User: I'd like to learn what makes an antibody better against one target, the cell division protein SepF from Frankiaceae. The binder is an Fv, a heavy-chain and a light-chain variable domain. These are the sequences, with residues counted straight along each chain as shown.
Target, SepF: MSDDASPDEEALVFEVADYGDAHHAITAYRENGVVIVDYRAADEATQRRVADICTGASLARGFSPFRLATGVYFLTTGRFPTRTERQKFRD
Starting antibody: VH: QVQLKESGPGLVAPSQSLSITCTVSGFSLTSYAVNWVRQPPEKGLEWLGMIRSNGNTAYNSALKSRLSITKDNSKSQVFLKMNSLQTDDTARYYCAMSYSNTYFAYWGQGTLVTVSA VL: NIMMTQSPSSLAVSAGEKVTMSCKSSQSLSKNRNRNNYLAWYQQKPGQSPKLLIYWAKFRRSGVPDRFTGSGSGTDFTLTINSVQTEDLAVYYCHQFYNGHTFGGGTKLEIK

The predicted pose of the binder on its target:
Amino acid sequence: MSDDASPDEEALVFEVADYGDAHHAITAYRENGVVIVDYRAADEATQRRVADICTGASLARGFSPFRLATGVYFLTTGRFPTRTERQKFRD
Amino acid sequence: QVQLKESGPGLVAPSQSLSITCTVSGFSLTSYAVNWVRQPPEKGLEWLGMIRSNGNTAYNSALKSRLSITKDNSKSQVFLKMNSLQTDDTARYYCAMSYSNTYFAYWGQGTLVTVSA
Amino acid sequence: NIMMTQSPSSLAVSAGEKVTMSCKSSQSLSKNRNRNNYLAWYQQKPGQSPKLLIYWAKFRRSGVPDRFTGSGSGTDFTLTINSVQTEDLAVYYCHQFYNGHTFGGGTKLEIK
């Protein structure tokens, strides 16, 4: 499938530094069905907690997170990340 | 842990060029964008431009002809150059971190640049 | 080119009072499908750099007191401080990042 999704369909990106930001990202996930969680700027302990929270939230909805890059998760309720979404986080 | 720090010349004569360095830590310039914002004394904030993680730049259209933003990923440094300074370019110059074209999560302390004959 | 207008330009209130300030954009900051708004609010205390308060119009940045609330959508946005504290003395800026980056002119909050 091509990556011709319109810019209006791109998932919001949440820059997560701690648990409070993670909570907001999960709220957006519930509201929109998709979200990107970027926790690369958080310290190592926080990164582990955020990864666990994202995995748990995704599993509770019957899915697994897509890893767009180390420290970047795509949470979904069905659709795959677009090519544009994947390319924004390529090394 | 995330920090940005600007270093500039302080005083610059009219018609000369401004060079400011933003040194960052706690994040990688290959993962995040850095934005430049200025604030004249007692006035508001004006976005100047940015350099994205992939090196692409964008500039405020009103100032584009005078601006150049570059970076050195290995040194964690971003460079602002602004040509043909005038007295109304006197401002505090900030660098700020964002993911791509989004909100500015972290800001430096800013560096004051005074343009005076 | 998106224009951002803040009002009032300044106000003074007593500690404990509720403060509401407005930010209006010349075009919608909402994308049709996401319903999220490309707007942030910053606090700048005297002598300090700006600090992110609110992102995506409504989410409070971690560490920001819960008396700060962002609301609104489309072209009309509001920052509310439910019970102003003396340390809230600052200039508040809204910022659109829908297309390019534009700041509002700021609202200066003083405490009587």
Where does the antibody sit?

Advisor: On a patch rich in acidic residues with some greasy spots. The heavy-chain covers target V13, E15, D38, R40, A41, K88 and F89. The light-chain covers D8 to E10, L12 to F14, and a helical region including D21, H24, T27 and E31. Everything here, the structures and the verdicts on binding alike, is computed; nothing has been measured.

User: Start with heavy-chain CDR-H1, where S31 faces target R40. What does the S to N substitution at position 31 do?

Advisor: It brings a predicted gain, so N31 joins the working design. S31 hydrogen-bonds to R40 through both its backbone and its side chain. N31 keeps both bonds and also lies against R40. The likely reason is size: asparagine is still polar but a little larger, so it can cover more of the arginine.

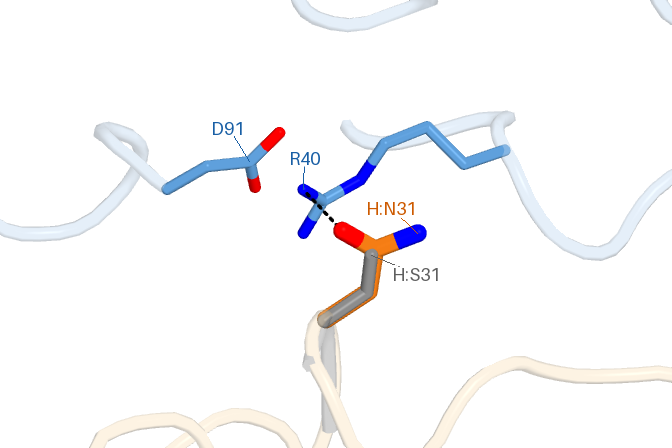
Heavy-chain S to N at position 31, in orange over the old gray side chain, with target R40 and D91 in blue. Dashes in these pictures mark polar contacts in a single prediction; only those that persist from model to model count as bonds in the text.

User: The next variant pairs heavy-chain T to K at position 102, in CDR-H3, with light-chain S to W at position 62, in CDR-L2. How does it fare?

Advisor: It shows a large predicted loss, and the working design stays as it was. Before the change, T102 hydrogen-bonds to target E15. S62 bonds to D18, rests on D18 and G20, and makes a backbone hydrogen bond to D21. With both substitutions, neither residue has a placement the model can trust. Tryptophan is probably too bulky for a spot where serine sits so close, but the pair was tried together, so the blame can't be divided.

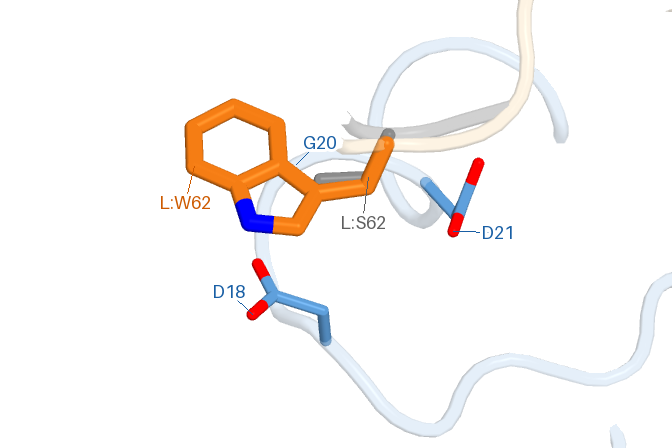
Light-chain S to W at position 62, near target D18, G20 and D21.

User: Light-chain F59, also in CDR-L2, touches target F14, H24 and T27. What about F to W at position 59?

Advisor: The modelled interface deteriorates badly, so F59 stays. Phenylalanine packs against all three residues; for W59 the model gives no dependable position. Both side chains are aromatic and greasy, so extra bulk is the likelier problem.

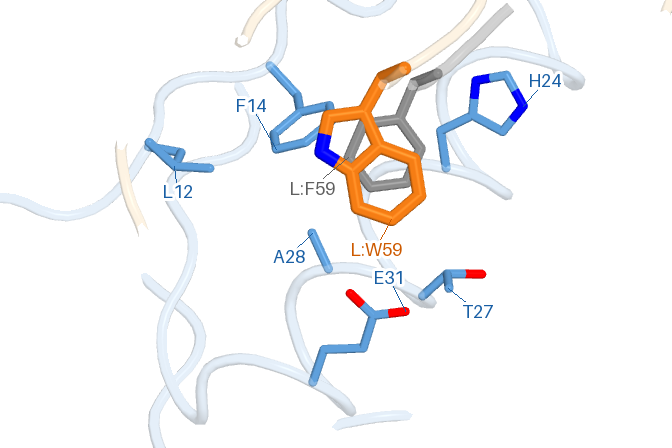
Light-chain F to W at position 59, with target L12, F14, H24, T27, A28 and E31.

User: Now two heavy-chain substitutions: S to A at position 53 in CDR-H2, and Y to I at position 106 in CDR-H3. Does this variant help?

Advisor: Yes, it is a predicted gain, and A53 and I106 are both carried forward. The local contacts don't explain it. Position 53 has no lasting contact with the target before or after, and Y106 only grazes A17, a touch that I106 loses. The changes appear elsewhere: heavy-chain M97 now packs on E15 and light-chain R61 gains a salt bridge with E15, while heavy-chain Y99 lets go of E15. Which substitution matters is unknown.

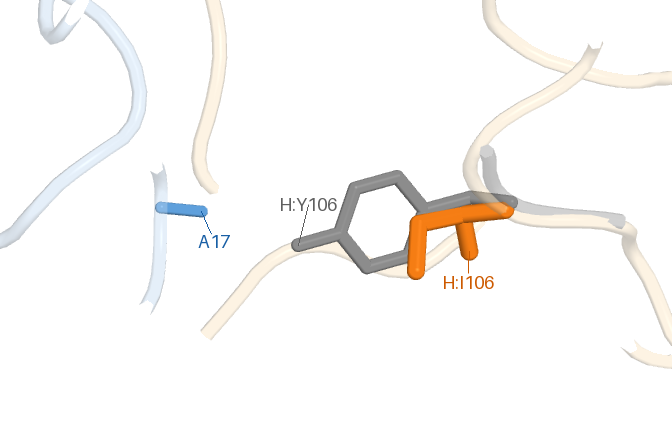
Heavy-chain Y to I at position 106, beside target A17.

User: The next variant changes three heavy-chain residues: N to L at 31 and Y to F at 32, both in CDR-H1, and Y to F at 103 in CDR-H3. What happens?

Advisor: There is a large predicted loss, and none of the three is kept. In the working design, N31 hydrogen-bonds to R40, Y32 bonds to D38 while packing on E15, D38 and A41, and Y103 bonds to the backbone of E15. None of the new side chains settles into a reliable position. All three replacements give up side-chain polarity at a polar surface, which plausibly hurts, though their separate effects can't be told apart.

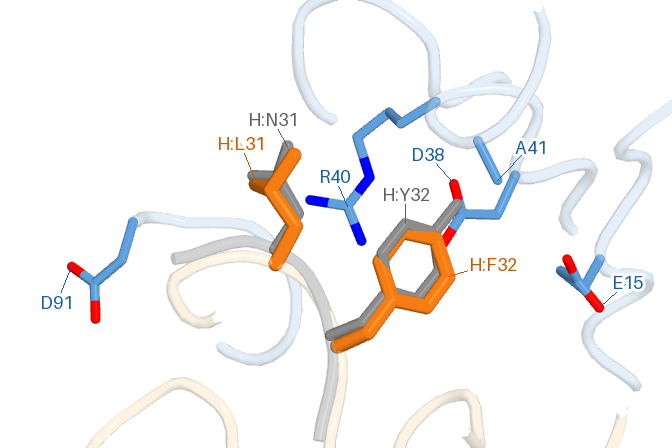
Heavy-chain N to L at position 31 and Y to F at position 32, near target E15, D38, R40, A41 and D91.

User: What if charge moves around instead? This variant has heavy-chain Y to R at both 32 and 99, the second in CDR-H3, plus light-chain R to A at position 61 in CDR-L2.

Advisor: The modelled interface again deteriorates greatly, so the working design is unchanged. Y32 holds D38, and Y99 packs on V13 and F89. R61 forms salt bridges with E15 and D21 and hydrogen-bonds to the backbone of E15. After the changes, no trustworthy contacts remain at any of these positions. Alanine cannot replace arginine's charge, which may contribute, but three simultaneous substitutions leave the main cause open.

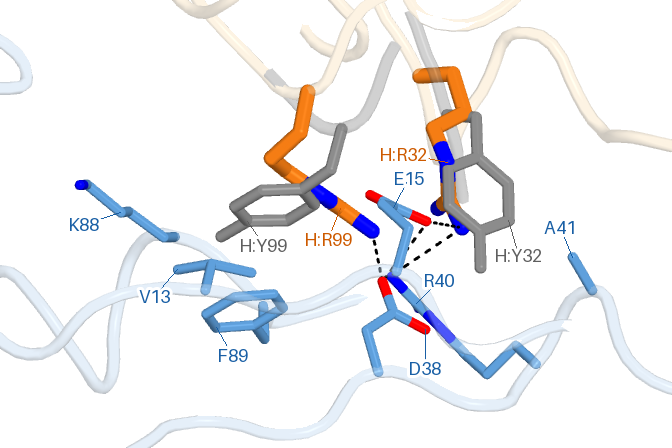
Heavy-chain Y to R at positions 32 and 99, with target V13, E15, D38, R40, A41, K88 and F89.

User: Next, heavy-chain Y to F at position 99 comes with light-chain R to Q at position 60, in CDR-L2. Better or worse?

Advisor: Better: a predicted gain, with F99 and Q60 both entering the working design. Y99 already packs on V13 and F89, and F99 keeps those contacts while adding K88. At position 60 the backbone hydrogen bond to H24 is the same with either residue. Phenylalanine may suit this spot because its neighbors include greasy V13 and F89, though the pair doesn't prove which substitution helps.

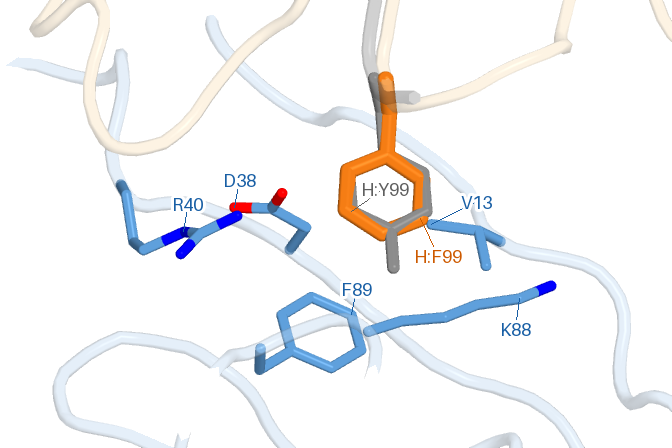
Heavy-chain Y to F at position 99, with target V13, D38, R40, K88 and F89.

User: Consider three more together: heavy-chain Y to H at position 32, heavy-chain N to T at position 54 in CDR-H2, and light-chain K to A at position 31 in CDR-L1.

Advisor: This variant takes a large predicted loss and is set aside. H32 still bonds to D38 and gains a bond to E15, but it no longer packs on D38 or A41. T54 merely grazes Q87, where N54 had no steady contact. A31 rests on D8, which K31 only brushed. Some light-chain hydrogen bonds appear, yet R61 loses its salt bridge with E15. Less aromatic cover from position 32 may matter, but the combination hides each share.

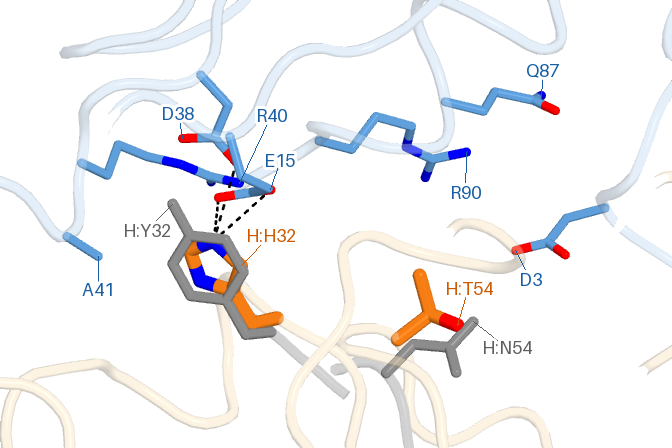
Heavy-chain Y to H at position 32 and N to T at position 54, with target D3, E15, D38, R40, A41, Q87 and R90.

User: Would a larger aromatic work there? Here is heavy-chain Y to W at position 32, with G to L at position 26, also in CDR-H1.

Advisor: No, the prediction is a large loss, and G26 and Y32 remain. G26 sits at the edge, just touching A41, while Y32 packs on E15, D38 and A41 and bonds to D38. The model cannot place either replacement with confidence. Both new side chains are bulkier, so crowding is a reasonable guess, shared between them.

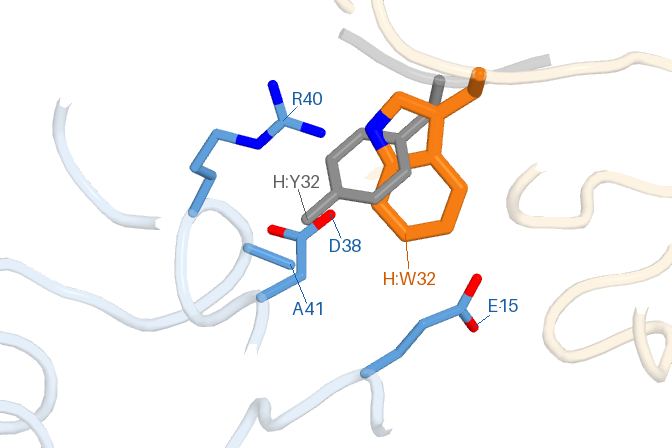
Heavy-chain Y to W at position 32, near target E15, D38, R40 and A41.

User: This variant puts back two earlier residues, heavy-chain A to S at 53 and I to Y at 106, and adds light-chain Y to I at position 55, in the framework. Does it lose ground?

Advisor: No, the modelled interface improves, and S53, Y106 and I55 all carry forward. S53 still has no steady contact, while Y106 now packs on A17. I55 keeps the packing on F14 but gives up Y55's hydrogen bond to D21. Nearby, light-chain W56 adds packing on V13 and S62 on D21, while F59 loses H24. A greasy side chain plausibly suits F14, but I55 was not tested alone.

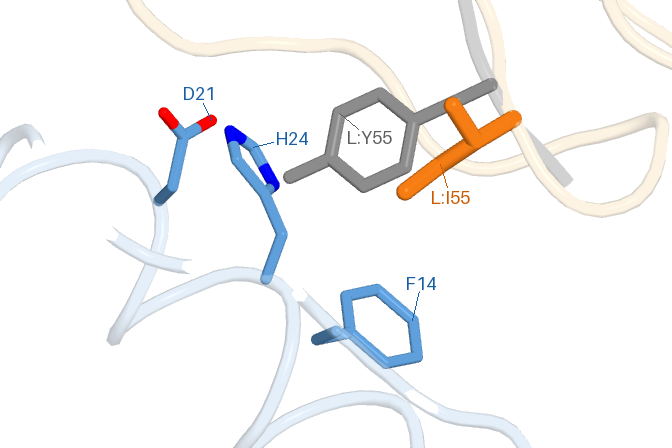
Light-chain Y to I at position 55, with target F14, D21 and H24.

User: Take heavy-chain Y103 by itself, in CDR-H3 beside E15. What about Y to D at position 103?

Advisor: A large predicted loss follows, so Y103 stays. Tyrosine's side chain hydrogen-bonds to the backbone of E15; D103 has no dependable placement. Aspartate brings a negative charge close to E15, also negative, and repulsion is a likely reason.

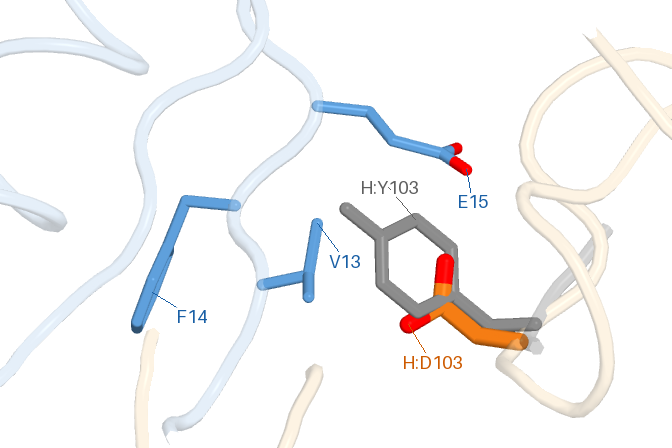
Heavy-chain Y to D at position 103, with target V13, F14 and E15.

User: And light-chain R to N at position 33 in CDR-L1, near the acidic D3 and D4?

Advisor: The prediction is essentially level, so the working design keeps R33. That arginine bonds to the backbone of D3 and forms a salt bridge with D4, while N33 holds nothing steadily. Heavy-chain Y103 gains a bond to the backbone of V13. The lost salt bridge apparently counts for little here.

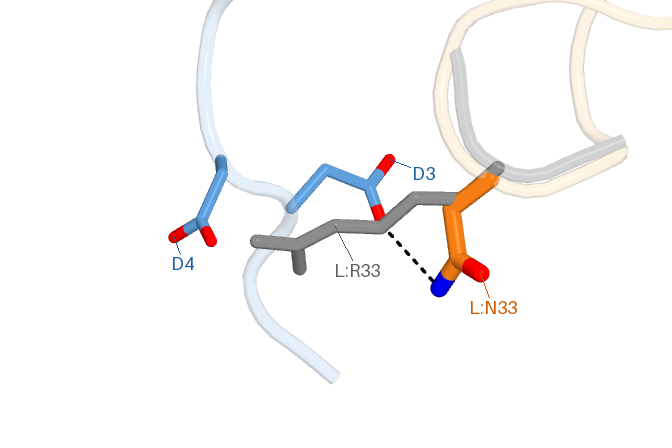
Light-chain R to N at position 33, near target D3 and D4.

User: Back to light-chain position 62, this time alone: S to L?

Advisor: The modelled interface deteriorates sharply, and S62 is retained. L62 keeps the backbone bond to D21 and touches D18 and G20, but the side-chain bond to D18 is gone. Elsewhere, Y106 loses A17 and R61 loses its packing on D21. A greasy side chain cannot replace serine's hydrogen bond to an acid, which probably contributes.

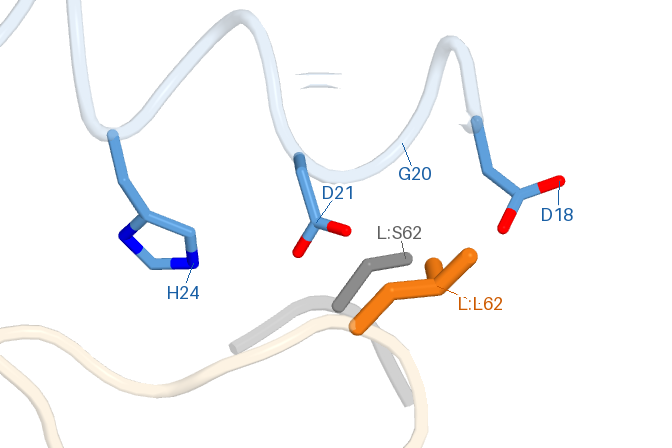
Light-chain S to L at position 62, with target D18, G20, D21 and H24.

User: Next, heavy-chain F to W at position 27 in CDR-H1, together with light-chain Y to V at position 38 in CDR-L1.

Advisor: This is a predicted loss, though not among the largest, and neither substitution is kept. Residue 27 only skims A41 either way. Y38 hydrogen-bonds to E10, and V38 has no steady contact. Y103 again gains the V13 bond, without rescuing the variant. Losing a polar group beside E10 is a plausible cause, but the two changes are not separated.

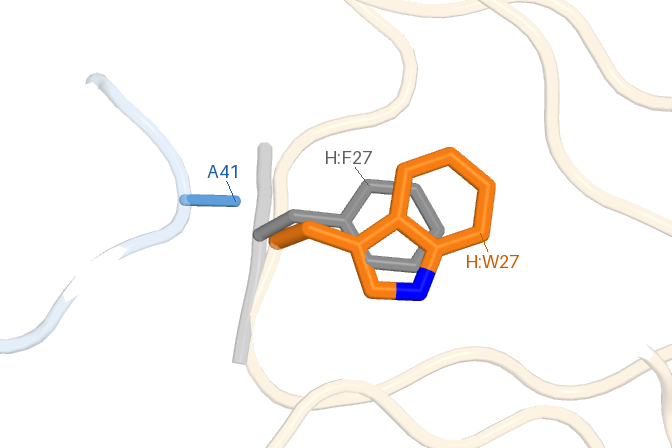
Heavy-chain F to W at position 27, beside target A41.

User: What does heavy-chain F to R at position 99 do when tried alone?

Advisor: It causes a large predicted loss, and F99 stays. Phenylalanine packs on V13, K88 and F89, whereas R99 finds no reliable position. Arginine puts a positive charge among two greasy residues and a positively charged lysine, a probable mismatch.

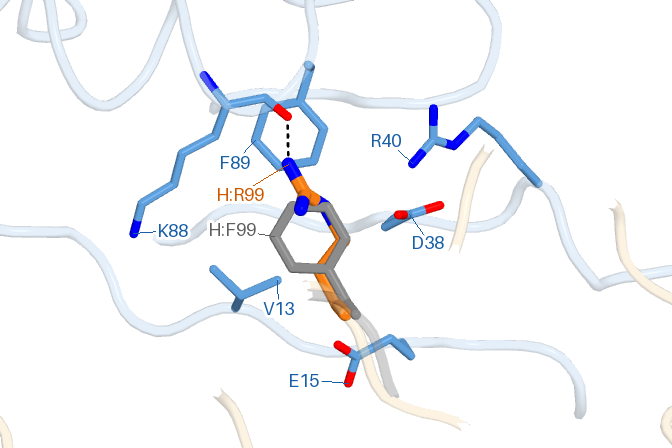
Heavy-chain F to R at position 99, with target V13, E15, D38, R40, K88 and F89.

User: And light-chain N to M at position 36, in CDR-L1?

Advisor: That is a predicted loss, so N36 remains. Its side chain bonds to the backbone of E10 and packs on L12. M36 packs on both residues but drops the hydrogen bond. The extra greasy contact seems not to repay the lost polar one, even with Y103 gaining its V13 bond once more.

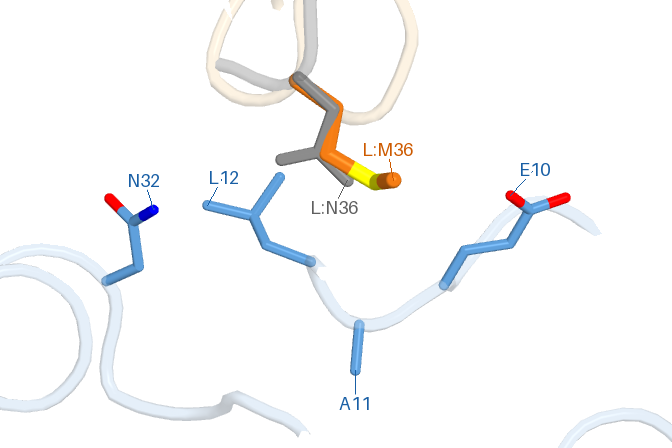
Light-chain N to M at position 36, with target E10, A11, L12 and N32.

User: So which design stands at the end?

Advisor: The working design carrying heavy-chain N31 and F99 and light-chain I55 and Q60, with heavy-chain S53 and Y106 back to their starting residues. It is predicted to be far better than the start.
Final antibody: VH: QVQLKESGPGLVAPSQSLSITCTVSGFSLTNYAVNWVRQPPEKGLEWLGMIRSNGNTAYNSALKSRLSITKDNSKSQVFLKMNSLQTDDTARYYCAMSFSNTYFAYWGQGTLVTVSA VL: NIMMTQSPSSLAVSAGEKVTMSCKSSQSLSKNRNRNNYLAWYQQKPGQSPKLLIIWAKFQRSGVPDRFTGSGSGTDFTLTINSVQTEDLAVYYCHQFYNGHTFGGGTKLEIK

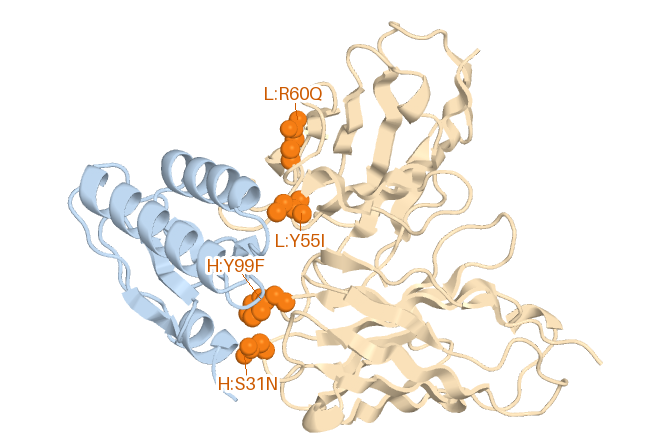
The whole final complex, target pale blue and binder pale orange, with side chains that differ from the start as orange spheres.

User: What does this target want from a binder?

Advisor: The predictions favor matching each part of the patch. Beside R40, heavy-chain position 31 wants a small polar residue, with N preferred over S. At position 32, keep Y, which both packs and bonds to D38; F, R, H and W all appear in losing variants, though always with other changes. Position 99 wants a flat, greasy aromatic against V13 and F89, and not arginine. Position 103 wants Y beside E15, and not a negative charge.

On the light-chain, keep F at 59 and avoid the larger W. Keep S at 62, near D18 and D21, since L alone is costly. N36 earns its place by bonding to E10 and packing on L12. Y38 and R61 also look worth keeping for their bonds to acidic residues, but their losses came in combinations. I55 against F14 is promising on the same shared evidence. Not every charge contact is essential: R33 can become N with little predicted change. In short, favor polar or positive groups near the acids, fitted greasy ones near V13, F14 and F89, and be wary of added bulk where the fit is already close.